The target was a globin from Bradyrhizobium.

Target sequence: MLTAEEIVGVKSSFDMVFANATDMTTAFYDRIFELAPEFRPMFPGDMSILKQDFISKLSVLVGSLDQATGLLSGADLLGRNHLRYGVKPEHYPVVGEALLWSLARGLGPHWTDELEQAWRKVYAIIAQRMMGAGASPPQSSIPDASRRM

Starting minibinder sequence: SKMTKEEKIKAIIEKHQDILDRIFAKKANGEYFLTEEEEDELVELFEELAKVFGDPAIRAALVFLLL

This is the structural model for those sequences.
């Protein structure tokens, strides 16, 4: 559960990282490719578009932290896409650790134990929602079946 | 010498380069929806990679990096 202080800390630290988003997203992709170097040929030599797309998606999620409906809807959509392409619950910790590592690099001395715990909670909420979106929808609370698109 | 896992993966990626190029072109244009045909091609790509790559944990990273 996120406190108001944790939400402010995550949003303010993200604003600092966003000012240098190229550095943070570079570290994130480099970390993933360190774990799986054989997939590098799959990606273009110029990663700028993918980096922009990643930071834009993260920006929407962070901007929605105090609006639970918006955060959950974004995570639901991502979770359904991930399931279609064979993503499983055990895969999310790898992505989470790469994200936290890249944030720590981007924030340097501003990265505190309190901030790390706040970002871990944010990632856990998002990942848990994505994993739930891949299962069954709630039976009694679906307001409109077409919204599942 | 023998085909390594890396060489097999490279060959699969080369076979599917057209769908990868299309995804990147769509992202450059601010478009994030795929057609049914494009989705089927991506599923085929990931299924072929899974046959060579014994650890499915990397698939989340690939989907997250691409989509």

Nothing was tested at the bench, and all structures and effects on binding described here are a model's predictions.

## Mutant 1

The binder received E39→P, F64→K and L67→E. E39 had formed a salt bridge with target R84, F64 had sat among target F28, F54, H82 and V95, and L67 had rested against target Y85. Computed binding went down, and the starting design remained the incumbent. The model could not place the mutant reliably. A proline in helix 2 and new charges at hydrophobic contacts were all plausible liabilities.

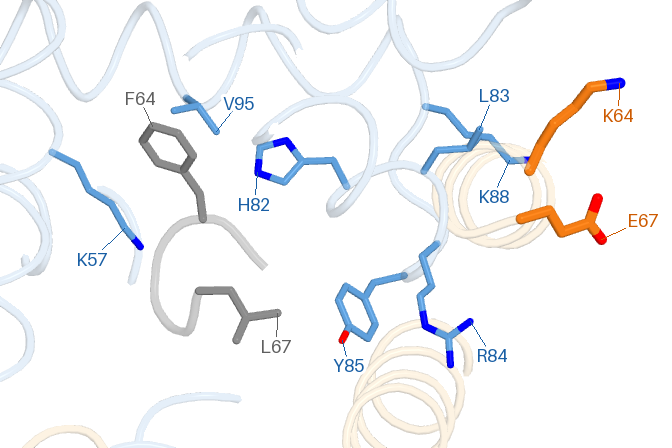
L67→E and F64→K laid onto the earlier pose, with old side chains in gray, new ones in orange and target residues, including K57, H82, Y85 and V95, in blue. Each close-up shows one of several predicted models, with close polar atoms joined by dashes; the discussion ignores those that don't recur across predictions.

## Mutant 2

A60→R, L62→I and L65→K altered the binder's helix 3. A60 had touched target V87 and H91, L62 had met F39, M42 and F43, and L65 had nestled among F28, Y29, I32 and F43. The swaps were predicted to diminish binding and were dropped. No dependable pose emerged, perhaps because lysine brought a charge into a largely aromatic pocket.

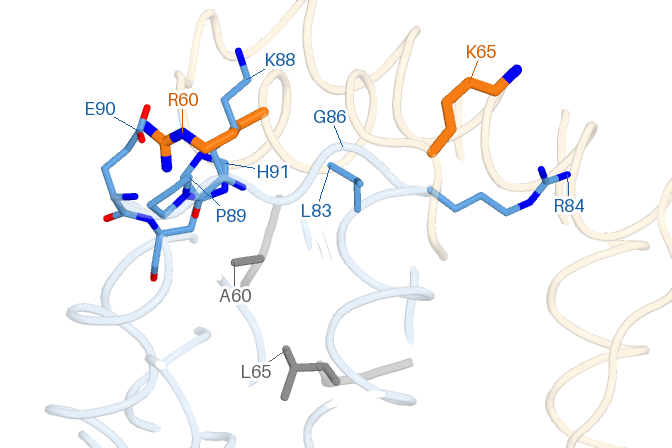
L65→K and A60→R laid onto the earlier pose, near target G86, E90 and H91.

## Mutant 3

This mutant combined E6→R, Q17→R and A60→G. Binder E6 had grazed target E38, Q17 had lacked a stable partner, and A60 had leaned on target V87 and H91. The modelled interface improved, making this the incumbent. R17 hydrogen-bonded to the backbone of target P41, and binder F64 gained contact with target M130. G60 only brushed its former partners, while R6 made no lasting contact. Arginine's reach at position 17 may have helped, although the swaps were not tested separately.

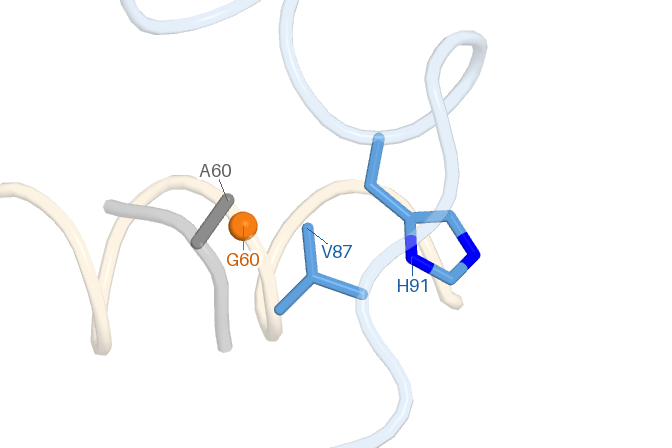
A60→G beside target V87 and H91.

## Mutant 4

L20→N, L62→A and L66→A replaced binder leucines that had all touched target M42, with L62 also reaching F39 and L66 reaching F43. By the model, this mutant was less likely to bind, so mutant 3 stood. Its position on the target was uncertain. Smaller or polar side chains probably left the hydrophobic patch around M42 poorly covered.

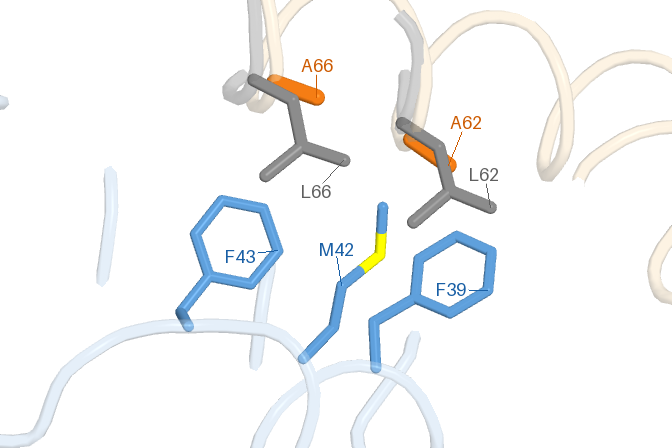
L62→A and L66→A with target F39, M42 and F43.

## Mutant 5

The swaps were A57→E and V63→R. Binder A57 had contacted target H91, and V63 had lain against H82, Y85 and V87. The pair was predicted to be beneficial and was carried forward. The binder shifted, bringing E57 against target M131 and leaving R63 lightly touching target K57 and M130. Binder F64 gained side-chain contact and a backbone hydrogen bond with target K57, while binder E39 lost its salt bridge to R84. The benefit may have come from the new seating as a whole more than from either charge.

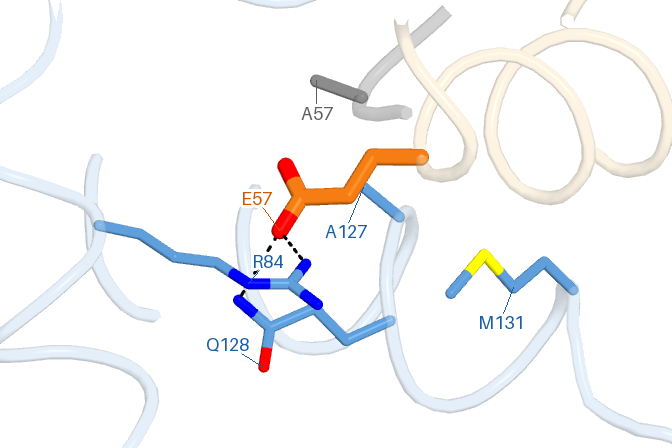
A57→E near target A127, Q128 and M131, with the old binder laid onto the new pose.

## Mutant 6

Next came F24→Y, I58→L and L66→I. Binder F24 had touched target F43, P44 and L50, I58 had only just reached F39, and L66 had covered M42 and F43. Computed binding went up, and this mutant replaced the incumbent. Y24 kept the ring's contacts and added a hydrogen bond to the M42 backbone, while I66 retained leucine's partners. Target F39 gained firmer contact with binder L58 and I9 but lost L62. The added hydrogen bond and a closer fit at position 58 were both plausible contributors.

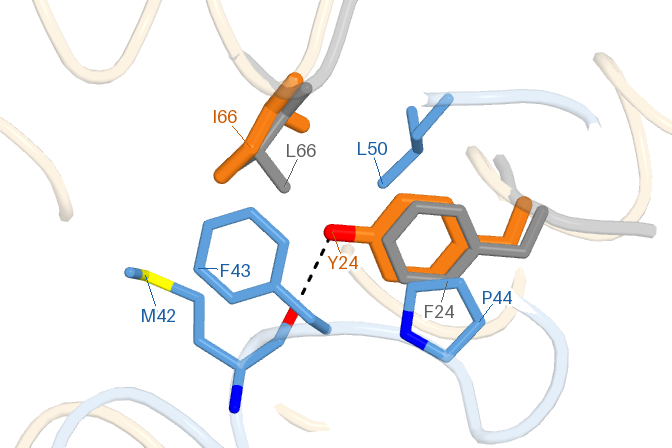
F24→Y and L66→I with target M42, F43, P44 and L50.

## Mutant 7

The binder was given R6→H, I13→H and P56→M. By this stage R6 had formed a salt bridge with target E38, I13 lay over P41 and M42, and P56 skimmed M131. The modelled interface deteriorated sharply, and mutant 6 was retained. In a shifted pose, H6 touched P41 and the salt bridge was gone. H13 hydrogen-bonded to the P41 backbone, but binder R17 lost its bond there, as did binder Y32 with target D53. M56 still only skimmed M131. The new bond apparently did not make up for the losses.

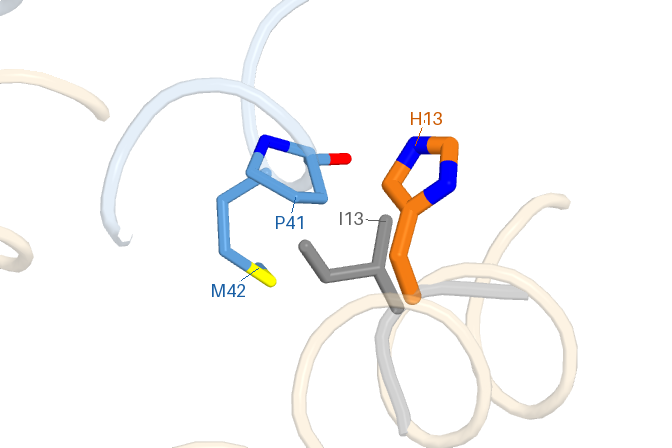
I13→H beside target P41 and M42, with the old binder laid onto the new pose.

## Mutant 8

L49→A and L58→A shortened binder side chains that had rested on target M42 and F39, respectively. The mutant was much less likely to bind, according to the model, and was set aside. Both alanines scarcely reached those partners. The binder moved, separating its I9 from target E38 and F39 and breaking the bond from R17 to P41. Although other contacts formed, the result suggested that this patch needed more nonpolar bulk than alanine offered.

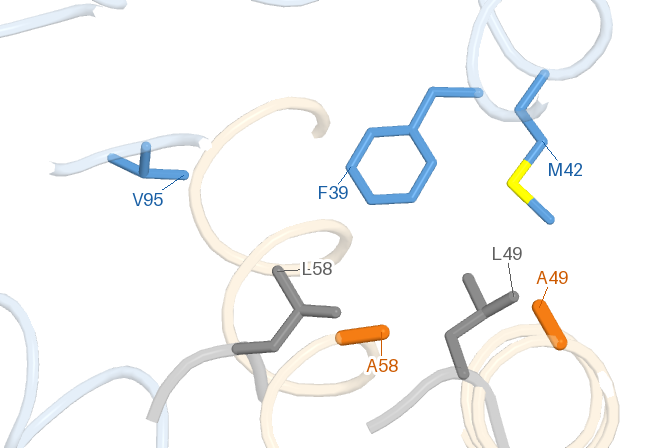
L58→A and L49→A with target F39, M42 and V95.

## Mutant 9

E57→H, R59→T and L62→N were introduced together. These binder positions had contacted target A127, M131 and M42, respectively. Computed binding fell steeply, leaving mutant 6 in place. No convincing arrangement of the complex was found. Threonine lacked arginine's reach and asparagine was a polar partner for methionine, so either might have loosened helix 3 from the target.

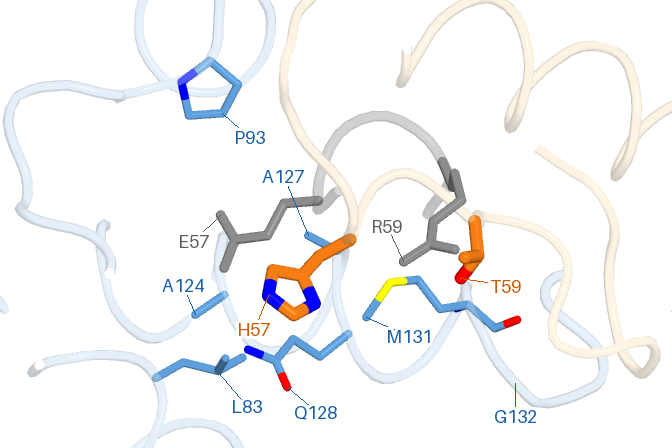
E57→H and R59→T laid onto the earlier pose, near target A127, Q128 and M131.

## Mutant 10

This mutant paired Y24→H with L49→I. Binder Y24 had hydrogen-bonded to the target M42 backbone and touched F43, P44 and L50, while L49 had touched M42. The swaps were predicted to boost binding and produced a new incumbent. H24 preserved the hydrogen bond and the F43 and P44 contacts but gave up L50. Binder I49 now spanned target F39 and M42, and R6 gained target P37. A smaller ring that could still donate a hydrogen bond seemed sufficient, and isoleucine's branching may have fitted the hydrophobic patch better.

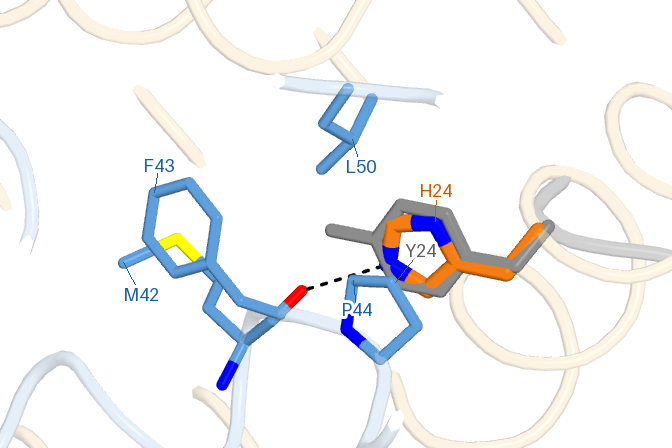
Y24→H with target M42, F43, P44 and L50.

## Mutant 11

The binder carried F46→Y, L58→M and L67→P. F46 had by then no persistent target contact, L58 had lain against target F39, and L67 had grazed target K57 and R147. The combination was predicted to be strongly deleterious and was not kept. M58 met target P93 instead of F39, Y46 remained unengaged, and P67 brushed target D53 and K57. Binder L62 came away from M42, and Y32 from D53. Weaker coverage of F39 and M42 was one possible cause.

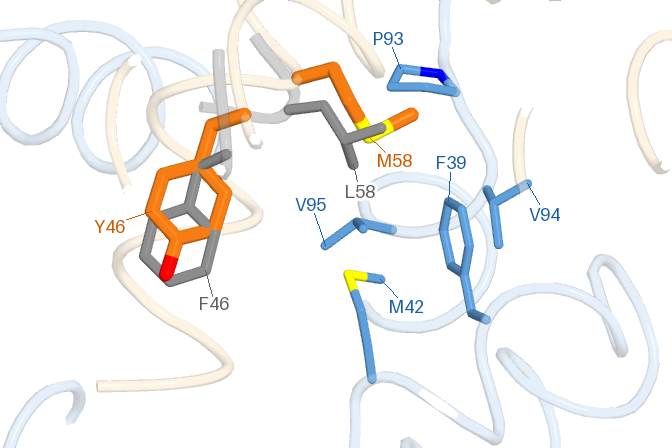
L58→M and F46→Y with target F39, M42 and P93.

## Mutant 12

A28→N, F33→Q and L67→D changed peripheral binder positions. A28 had lightly touched target I49, F33 had no regular partner, and L67 had brushed target K57 and R147. Computed binding dropped substantially, so mutant 10 stayed. The model gave no trustworthy pose, and the slight original contacts did not explain so large a loss.

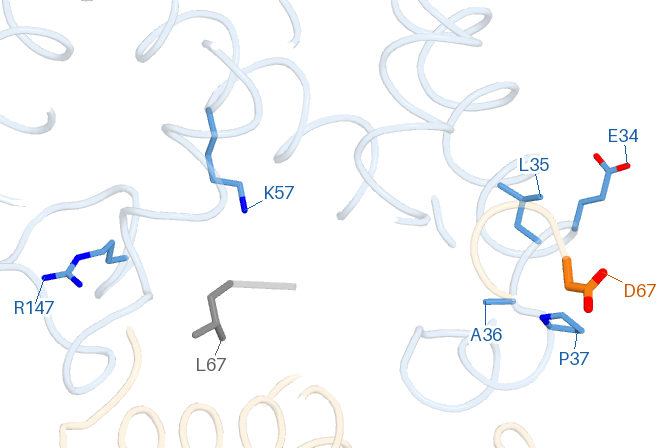
L67→D laid onto the earlier pose, with target residues including K57 and R147.

## Mutant 13

Here the swaps were K27→E and F64→M. Binder K27 had lain along target I49 and L50 and formed a salt bridge with D53, despite the nearby positive charge of K57. Binder F64 had contacted target F54, K57 and I126. The pair was predicted to diminish binding greatly and was discarded. The binding mode was unresolved. Glutamate may have repelled D53, and methionine may have filled the aromatic ring's space poorly.

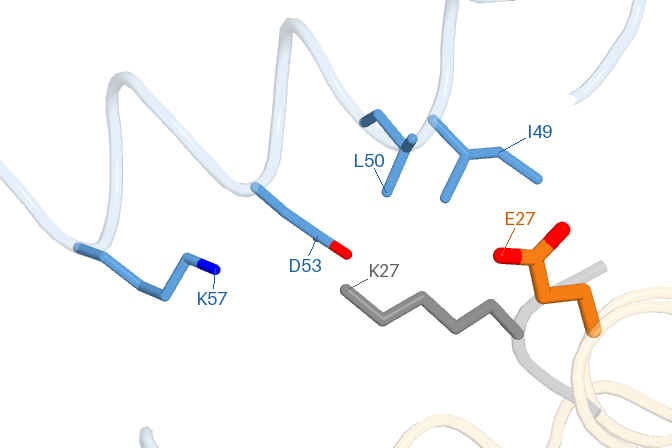
K27→E laid onto the earlier pose, beside target I49, L50, D53 and K57.

## Mutant 14

I13→R and I66→V replaced binder isoleucines on target M42, of which I13 had also touched P41 and I66 had touched F43. The model judged binding far less likely, and the incumbent was unchanged. The mutant could not be positioned with confidence. Arginine, like histidine earlier, may have been too polar for position 13, while valine offered less nonpolar surface at position 66.

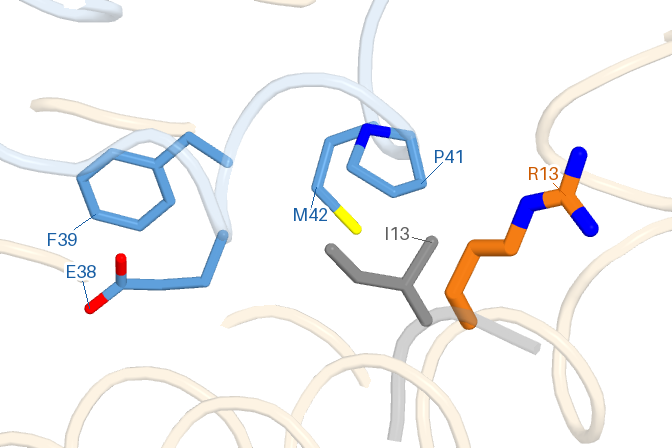
I13→R with target E38, F39, P41 and M42.

## Mutant 15

L20→I, K27→W and L58→A were combined. Binder L20 had contacted target M42, K27 had paired with D53 alongside target I49 and L50, and L58 had rested on F39. The modelled interface deteriorated severely, and the swaps were rejected. No reliable pose remained. Tryptophan could not form the salt bridge, and alanine at position 58 probably fell short of F39, as in mutant 8.

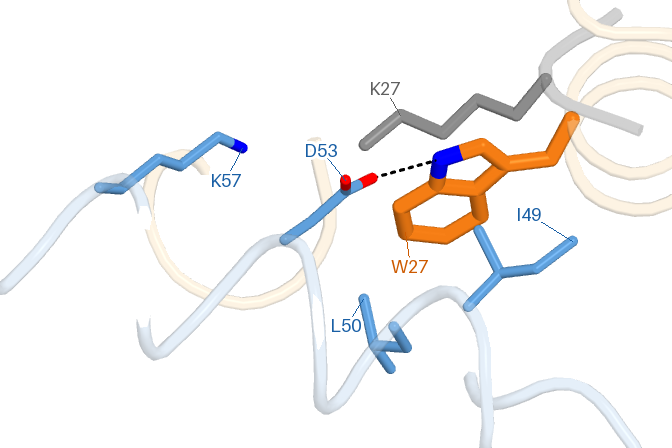
K27→W beside target I49, L50, D53 and K57.

## Mutant 16

L20→M and K27→F replaced the binder leucine on target M42 and the lysine paired with target D53. Computed binding went down by a wide margin, and mutant 10 was kept. The model again settled on no clear pose. Acidic and aromatic replacements of K27 all removed its positive charge, a plausible common cause, though each came with other swaps.

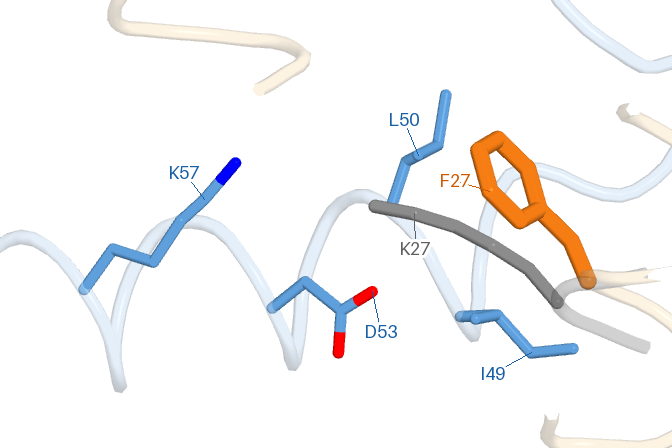
K27→F laid onto the earlier pose, beside target I49, L50, D53 and K57.

## Resulting design

Mutant 10 was the best design overall, with a confidently modelled interface and much better predicted binding than the start. It carried E6→R, Q17→R, F24→H, L49→I, A57→E, I58→L, A60→G, V63→R and L66→I.

Its sequence was: SKMTKREKIKAIIEKHRDILDRIHAKKANGEYFLTEEEEDELVELFEEIAKVFGDPELRGALRFLIL

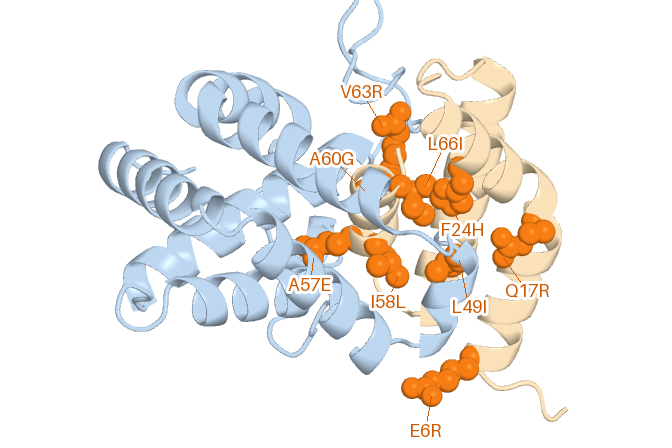
The whole final complex, with the target in pale blue, the binder in pale orange and side chains that differ from the start as orange spheres.

Because every mutant combined swaps, preferences at single positions remained inferences. The predictions favored sizeable aliphatic side chains over target F39, P41, M42 and F43, supplied by binder I9, I13, L20, I49, L58, L62 and I66. They also favored large hydrophobic anchors on helix 3, with binder F64 against target F54, K57 and I126, and L65 among F28, Y29, F43, F54 and V95.

Around this core, the favored binder offered positive charges at R6 and K27 for target E38 and D53. It placed hydrogen-bond donors at R17 and H24 for the target backbone at P41 and M42, and long side chains at E57, R59 and R63 along target A127, M131 and M130, respectively. The predictions argued against shrinking the core side chains, making them polar or charged, or removing the positive charge facing D53.